A histidine on one of the target's helices lay at the heart of the site, surrounded by aromatic and aliphatic side chains from a nanobody. The target was an HTH tetR-type domain-containing protein from Pedobacter antarcticus. Binding was never measured; every structure and outcome here was predicted by computation.

Target sequence: MENEKEDIRRDIVEASKSIFKKDGYNKVTMDDIAKAALKGRSSLYHYFKNKQEIFEAMAIDEFLIIHHQAKSKISAQLSFEENLKKYSETKIDGLKLLTKKYTSILRDLKGNHILLYKLQSQMASLEINVFKHLLRSGVRNGEIKKMDDNDIDYLALAIVTAIGSLEKELILFEKIEDATNRSFWLINILVKGLQ

Starting nanobody: QVQLQESGGGLVQAGGSLRLSCAASGHTGRIRLIGWFRQAPGKEREFVGAIIWSGDNTSYADSVKDRFTISRDNAKNTVYLEMNNLKPEDTAVYYCAAMVNPGGSSDGLFGYDYWGQGTQVTVSS

Predicted complex (target, then binder):
Amino acid sequence: MENEKEDIRRDIVEASKSIFKKDGYNKVTMDDIAKAALKGRSSLYHYFKNKQEIFEAMAIDEFLIIHHQAKSKISAQLSFEENLKKYSETKIDGLKLLTKKYTSILRDLKGNHILLYKLQSQMASLEINVFKHLLRSGVRNGEIKKMDDNDIDYLALAIVTAIGSLEKELILFEKIEDATNRSFWLINILVKGLQ
Amino acid sequence: QVQLQESGGGLVQAGGSLRLSCAASGHTGRIRLIGWFRQAPGKEREFVGAIIWSGDNTSYADSVKDRFTISRDNAKNTVYLEMNNLKPEDTAVYYCAAMVNPGGSSDGLFGYDYWGQGTQVTVSS
């Protein structure tokens, strides 16, 4: 009863996944989403300004589970380098499945620079905290050179940005099969610089 | 602002099954993920699995993959953990947790904002 208002947002995002999967991004309208969610159009506008916000919510939710799976592979029993590689490999495996699931979306994303930037920025903001955690742990354990918290913050941003940009390009050019090897190569270089 | 209540724990023989429930109340529309964690005596709390609030996508720790299944019932704002082929190593207090702010938590690797009280699962040999 008290939660009925809160459930509407969930219903909208959930209903939108099937439509975006089938029709991609460009052709979908707010009316299409409203019909699928069995809601009036004004009800959608209480929660979202436009279809881009609904799409971003759906896309970030899809990434959150991939991100969680990748975080679950991190272990105190693994080295700093091993944890970076395990996180990256697991993330890339999830992204491979996501691109197969949403081929119509991927096609539309190639031509939409603003949407790509917004999605990448949101994913990076989630990943920065993981890399700060790993860097702080590596410093604490003596696996990497001592540095202050400000340096850790900027380094985490730099690593996430570099890896994320590489992954995005490999996905857009349909070379996702190379992504793990290229990420491991980049991680090897970065880790040598931190020892 | 989000309250979580686990139920369904108990004693079970090895090879048996249990289903845990996590009932969410309060500001549930803010939830992005529900996660399950467990803590055995003398050990740190460990990740078991998670489910998106707005769908059926799940994530599982390797130790429970293919044995445990997470599902949800939107009408009841409840998430389930179905545990099959239980082993003595699965003995722990099981907690559900809610993630509301995915990018903003400072409480470690996973960043869950709200936690239940826990329910005991004991698997006998």
């Amino acid at each position: 009863m008290e939660n009925e208002k809160e459930d509407i947002r969930r219903d909208i995002v959930e209903a939108s996944k099937s439509i975006f999967k089938k029709d991609g991004y460009n052709k979908v309208t707010m009316d299409d989403i409203a019909k699928a969610a069995l809601k009036g159009r004004s009800s959608l506008y209480h929660y979202f300004k436009n279809k881009q916000e609904i799409f971003e919510a759906m896309a970030i939710d899809e990434f959150l589970i991939i991100h969680h799976q990748a975080k679950s592979k991190i272990s105190a029993q693994l080295s700093f380098e091993e944890n970076l590689k395990k996180y990256s490999e697991t993330k890339i495996d999830g992204l491979k499945l996501l691109t197969k699931k949403y081929t119509s979306i991927l096609r539309d994303l190639k031509g939409n620079h603003i949407l790509l930037y917004k999605l990448q920025s949101q994913m990076a903001s989630l990943e920065i905290n993981v890399f700060k955690h790993l860097l702080r742990s590596g410093v604490r354990n003596g696996e990497i050179k001592k540095m202050d918290d400000n340096d850790i913050d900027y380094l985490a941003l730099a690593i996430v940005t570099a890896i994320g940009s590489l992954e995005k390009e490999l996905i857009l050019f349909e070379k996702i099969e190379d992504a793990t090897n290229r990420s491991f190569w980049l991680i090897n270089i970065l880790v040598k610089g931190l020892q | 602002q989000v309250q979580l209540q686990e139920s369904g724990g108990g004693l079970v023989q090895a090879g048996g099954s249990l289903r845990l429930s996590c009932a969410a109340s309060g500001h549930t529309g803010r939830i992005r993920l529900i996660g399950w964690f467990r803590q055995a005596p003398g050990k740190e709390r460990e990740f078991v699995g998670a489910i998106i609030w707005s769908g059926d996508n799940t994530s599982y720790a390797d130790s429970v993959k293919d044995r445990f299944t997470i599902s949800r019932d939107n009408a009841k704002n409840t998430v389930y953990l179905e545990m099959n082929n239980l082993k003595p190593e699965d003995t722990a207090v099981y907690y559900c947790a809610a993630m509301v702010n995915p990018g903003g938590s400072s409480d470690g690797l996973f960043g869950y904002d709200y936690w239940g009280q826990g329910t005991q699962v004991t698997v006998s040999s």

Residues are numbered sequentially along each chain, not by an antibody scheme, and all swaps were in the binder. The histidine, target H68, met binder L33, F47, F110 and Y112. Nearby, target L64 and I65 offered a nonpolar surface, while target D61 formed a salt bridge with binder R32 and a hydrogen bond with binder S54.

The first design made the CDR2 swaps S54->D and G55->L, and ranked far lower than the start. Serine had packed against target V13 and hydrogen-bonded to K17 and D61. In a shifted pose, the aspartate paired with target R10 instead, and the leucine reached I65. An acid was probably a poor neighbour for target D61.

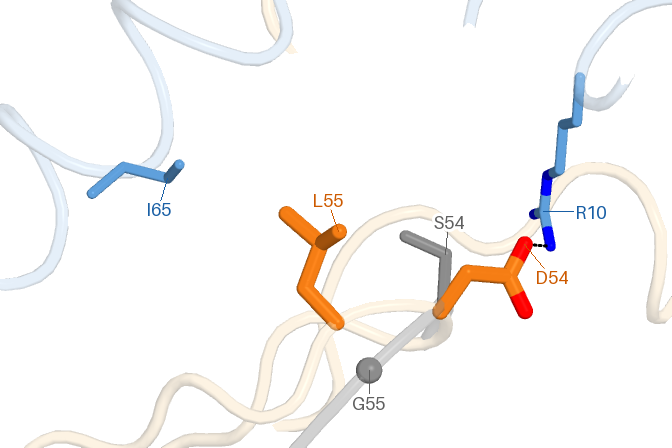
S54->D and G55->L with target R10 and I65, the old binder laid onto the new pose; old side chains are gray, new ones orange and target residues blue. These views use one predicted model apiece and draw its polar contacts as dashes; a bond that most other predictions lack is treated as absent in the text.

With R32->H, L33->E, I51->K and P102->E, computed binding fell steeply. No reliable pose emerged, so the new contacts were unknown. Binder L33 in CDR1 and P102 in CDR3 had both rested on target L64, where charged replacements would likely be costly to bury.

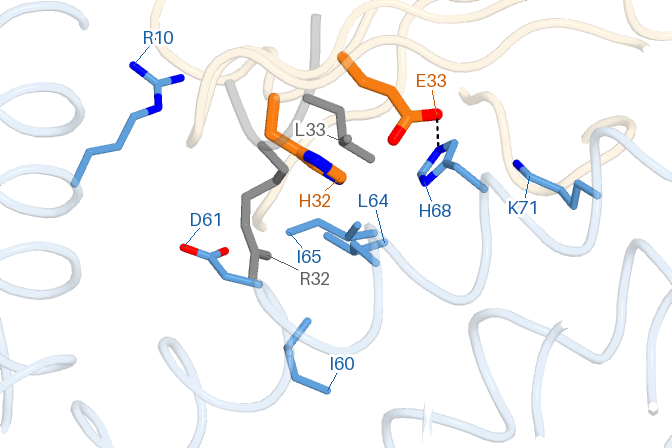
L33->E and R32->H, with target residues including D61, L64 and H68.

S54->N with G55->R came out far behind in the prediction. The arginine formed salt bridges with target E14 and D61 but lay near the positive K17, while the asparagine bonded to target D7 in place of serine's partners. The binder shifted, and its S59 lost hydrogen bonding to target Q69. New salt bridges apparently could not repay the disturbance.

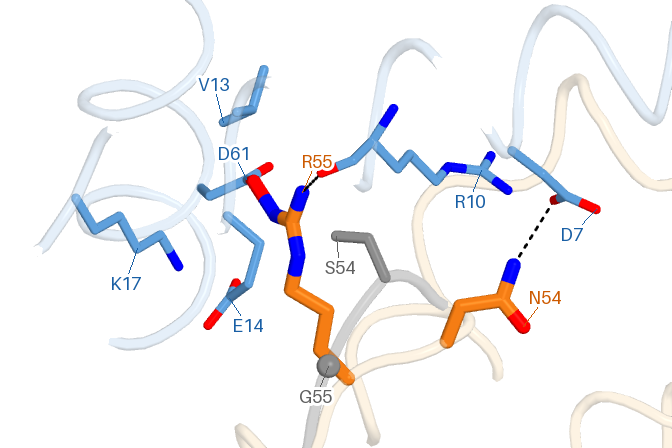
S54->N and G55->R near target D7, E14, K17 and D61, with the old binder overlaid on the new pose.

Pairing R32->H with F110->E was predicted to destabilize the complex greatly. Histidine offered target D61 a hydrogen bond where there had been a salt bridge. In CDR3, glutamate kept the backbone bond to target K71 but lost the ring's packing against H68 and K71. Either loss could have mattered.

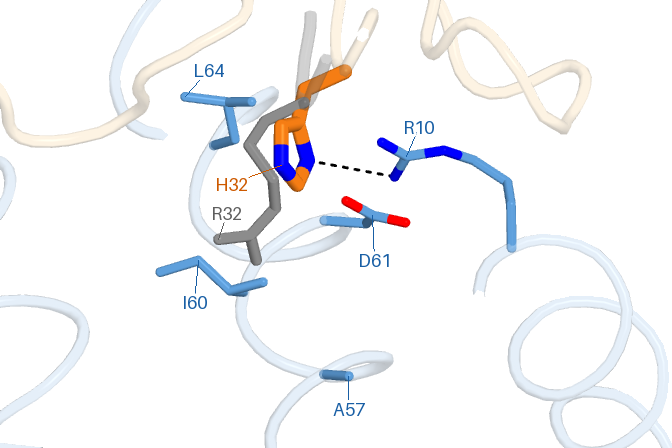
R32->H beside target A57, I60, D61 and L64.

A design carrying H27->Y, N57->K, S59->Q and F110->D ranked lower. In CDR2, the lysine lost asparagine's hydrogen bond to target E62, though the glutamine gained one to H68. The aspartate gave up phenylalanine's packing, the tyrosine only grazed the target's N-terminus, and the pose moved.

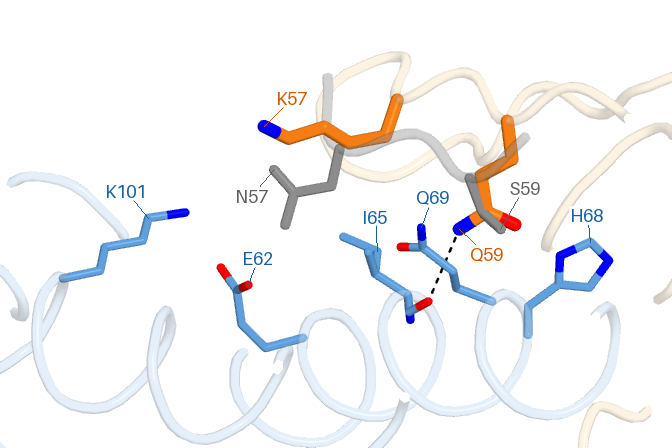
S59->Q and N57->K with target E62, I65, H68 and Q69.

G29->P and G55->K together sent computed binding sharply down. The CDR1 proline settled against target N3, E6 and D7, and the lysine paired with target E62, close to the like charge of K17. As the binder shifted, its F47 left target H68 and its S54 left target V13, suggesting that peripheral gains came at the expense of established packing.

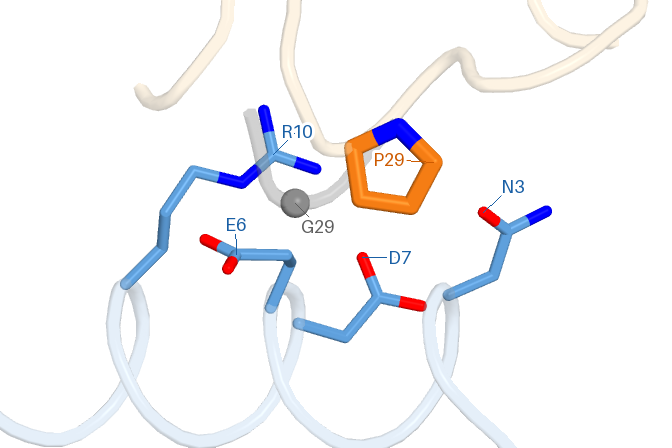
G29->P with target N3, E6, D7 and R10.

The combination of R30->S, S54->T, S59->T and F110->E ranked far lower. The threonines preserved hydrogen bonds to target D61 and Q69, but binder T54 no longer held target V13 or K17, and the pose shifted. Glutamate again removed the aromatic packing on target H68. Binder position 30 made no lasting contact in either form.

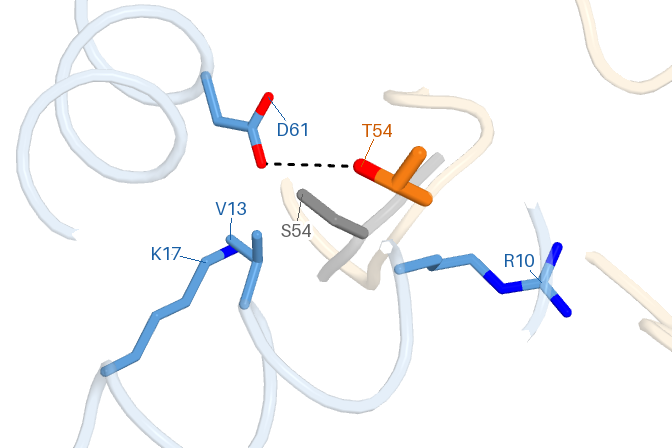
S54->T among target R10, V13, K17 and D61.

R32->G with L109->V fell far behind in the prediction, which gave no dependable pose. Glycine had no side chain to pair with target D61. In CDR3, leucine had nestled among target K71, I74, V130 and H133, a patch that the shorter valine may have struggled to reach.

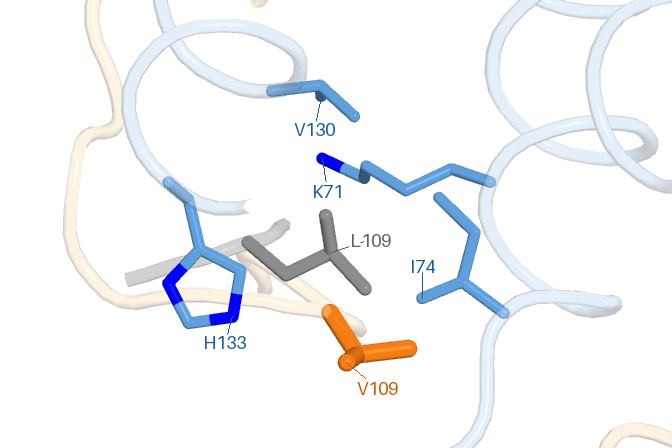
L109->V with target K71, I74, V130 and H133.

Computed binding dropped heavily with T28->L, I52->V, S54->V and G55->T. Binder V52 kept isoleucine's partners, L28 made a backbone bond to target N3, and T55 bonded to target E62. V54 still lay against target V13 but had no hydroxyl for D61. That loss may have contributed, although the contacts did not readily explain so large a drop.

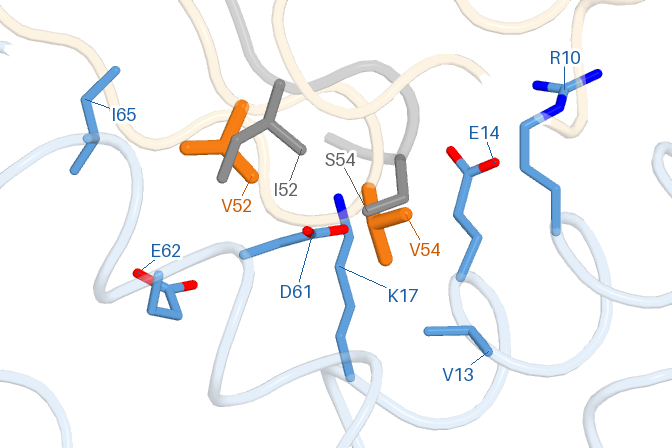
S54->V and I52->V, with target residues including V13, K17, D61 and I65.

L33->F, G55->S, N57->Y and M99->H were together predicted to destabilize the complex severely. The binder could not be placed with confidence. Every swap added bulk or a rigid ring, so crowding around target L64, I65 and H68 was one possible cause.

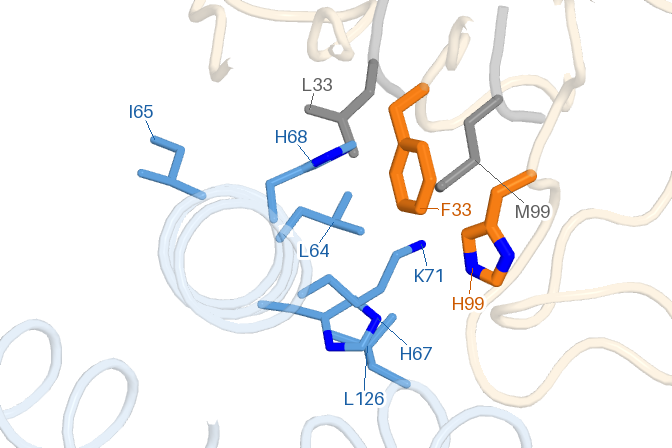
L33->F and M99->H near target L64, I65, H68 and L126.

The design with N57->S and P102->L ranked higher and became the current lead. Serine retained asparagine's hydrogen bond to target E62 and its packing on I65. Leucine kept proline's contact with target L64 and extended to I60. Wider nonpolar contact was a plausible source of the gain, but neither swap was tested alone.

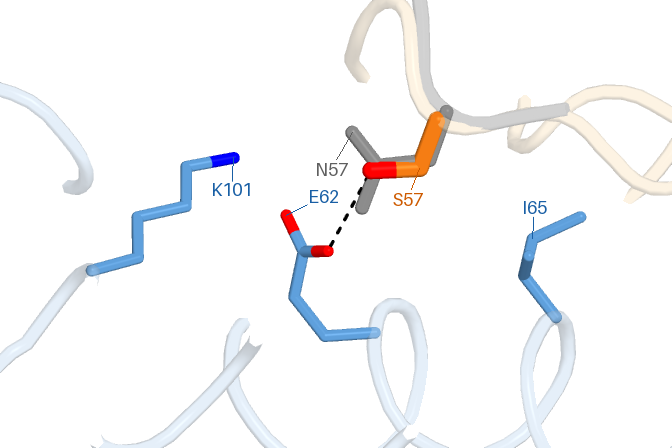
N57->S with target E62, I65 and K101.

Made on that lead, S57->N, M99->F, L102->P and Y112->F came out far behind in the prediction. The pose shifted, and the restored proline had no steady hold on the target. Binder N57 bonded to target E62 without packing on I65. In CDR3, F99 traded target H68 for L126, and F112 lacked the hydroxyl that had bonded to target H68.

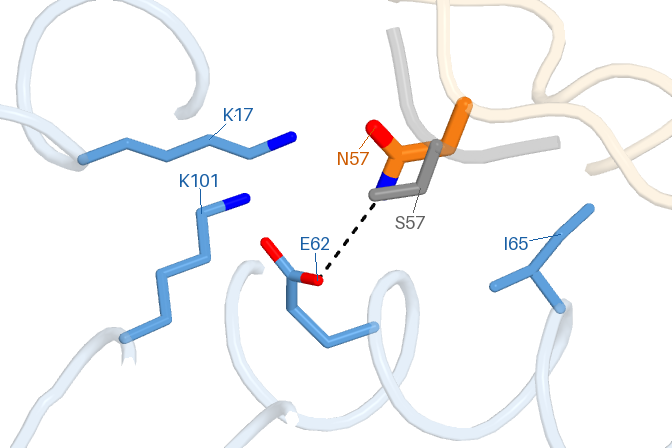
S57->N with target K17, E62, I65 and K101.

S54->T plus L102->R lowered computed binding greatly. Threonine kept hydrogen bonding to target K17 but lost D61 and V13. Arginine merely brushed target S125, abandoning leucine's packing on I60 and L64, a surface probably ill suited to a charge.

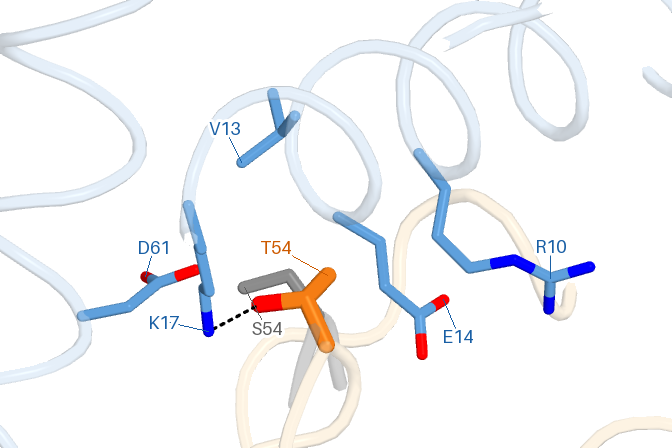
S54->T beside target R10, V13, E14, K17 and D61.

With R32->K, S54->R, S57->R and Y112->W, the design ranked lower than the current lead. Lysine, despite its charge, lost arginine's bonds to target D61 and the A57 backbone. In a shifted pose, binder R54 paired with target D7 and D11, and binder R57 with target E62, near the positive K101. Tryptophan maintained tyrosine's contacts with target H68.

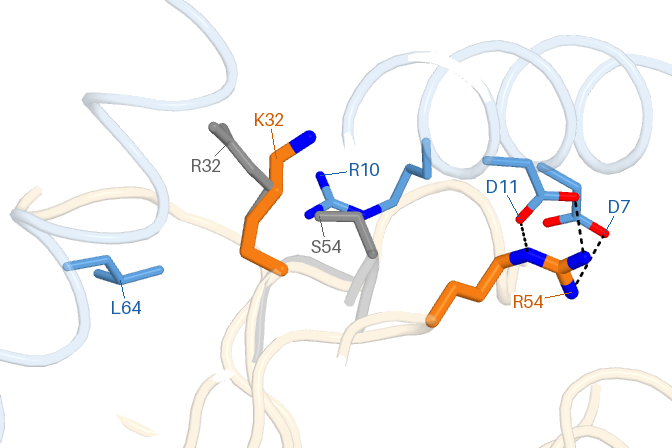
S54->R and R32->K with target D7, R10, D11 and L64, the old binder superposed on the new pose.

The CDR3 swaps G104->S, S105->T, F110->W and G111->A were predicted to stabilize the complex, and all were carried forward in the current lead. Binder S104 gained a backbone hydrogen bond to target N129. Tryptophan lay against target H68, K71 and S72, as phenylalanine had, perhaps covering them more fully. Binder T105 and A111 made no steady contact, though they might have helped shape the loop.

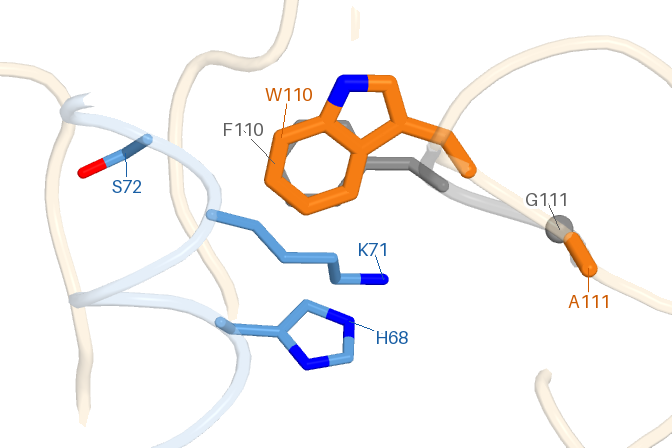
F110->W and G111->A with target H68, K71 and S72.

A50->L with W110->F came out behind this lead in the prediction. The CDR2 leucine gained packing on target H68, but the smaller ring lost target S72, and binder L33 lost target I65. This fitted a preference for tryptophan, although the leucine could also have been responsible.

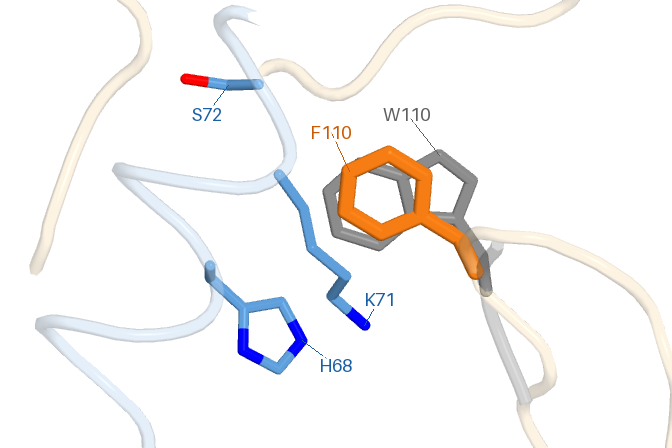
W110->F with target H68, K71 and S72.

After L33->G, G55->D, L102->G and T105->R, computed binding went far down. The binder took a different pose, in which none of the new residues held the target steadily. The leucines had between them covered target L64, I65, H68 and L126, so the glycines probably stripped away a nonpolar anchor.

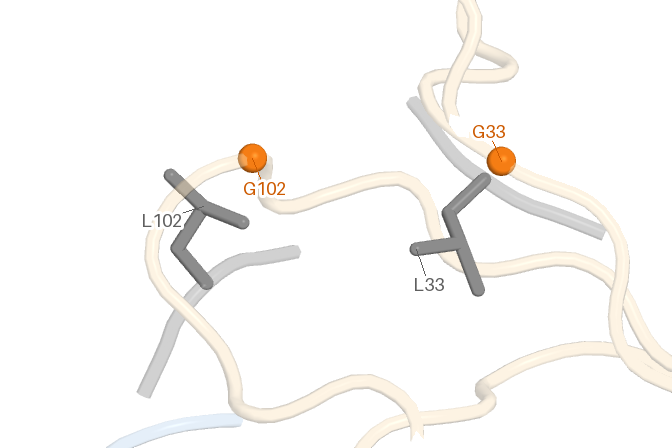
L102->G and L33->G, with the old binder laid onto the new pose.

A design combining G29->S, R32->K, S54->D and L102->Y ranked far lower and yielded no trustworthy pose. Binder R32 and S54 had both bonded to target D61, and binder L102 had packed on target L64 and L126. Polar and nonpolar contacts may therefore have been disturbed together.

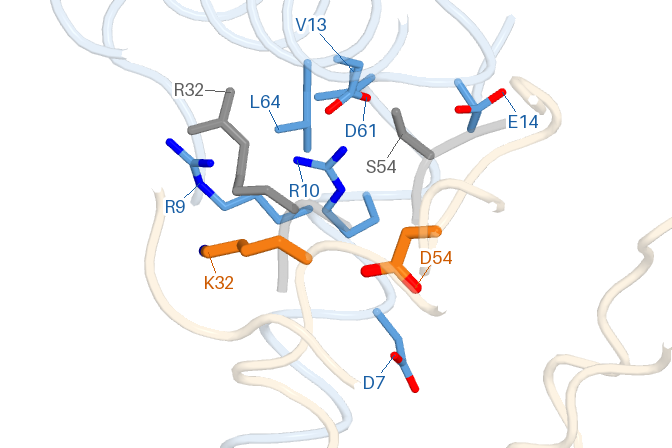
S54->D and R32->K, with target residues including R10, V13, D61 and L64.

The best design overall carried N57->S, P102->L, G104->S, S105->T, F110->W and G111->A. It ranked higher than the start, and its interface was predicted with confidence.

Final nanobody: QVQLQESGGGLVQAGGSLRLSCAASGHTGRIRLIGWFRQAPGKEREFVGAIIWSGDSTSYADSVKDRFTISRDNAKNTVYLEMNNLKPEDTAVYYCAAMVNLGSTSDGLWAYDYWGQGTQVTVSS

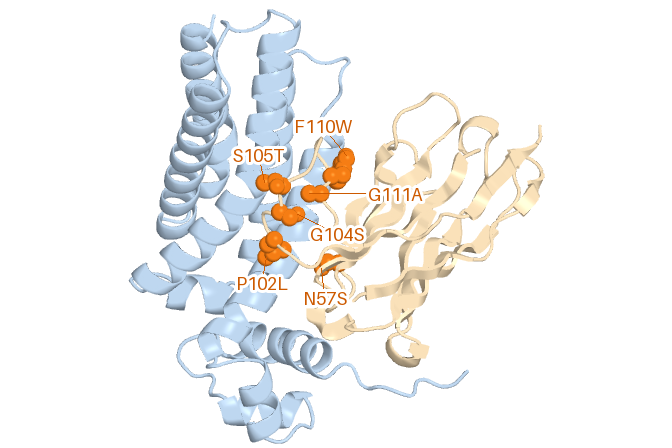
The whole final complex, with the target pale blue, the binder pale orange and side chains that differ from the start as orange spheres.

The predictions favored a binder that covered target L64, I65 and H68 with nonpolar and aromatic side chains: L33, F47, I52, M99, L102, W110 and Y112, the last also hydrogen-bonding to the histidine. Binder L109 extended this packing to target I74, V130 and H133. On the polar side, they favored arginine at binder position 32 for target D61, and small serines at 54, 57 and 59 for target K17, D61, E62 and Q69.

Because swaps always came in groups, each preference remained an inference. Designs fell behind whenever they replaced binder R32 or L33, enlarged S54 or G55, put a charge at 102, or put an acid at 110. New salt bridges did not rescue a shifted pose. The predictions favored keeping the polar network around target D61 intact while modestly enlarging the nonpolar contact from CDR3.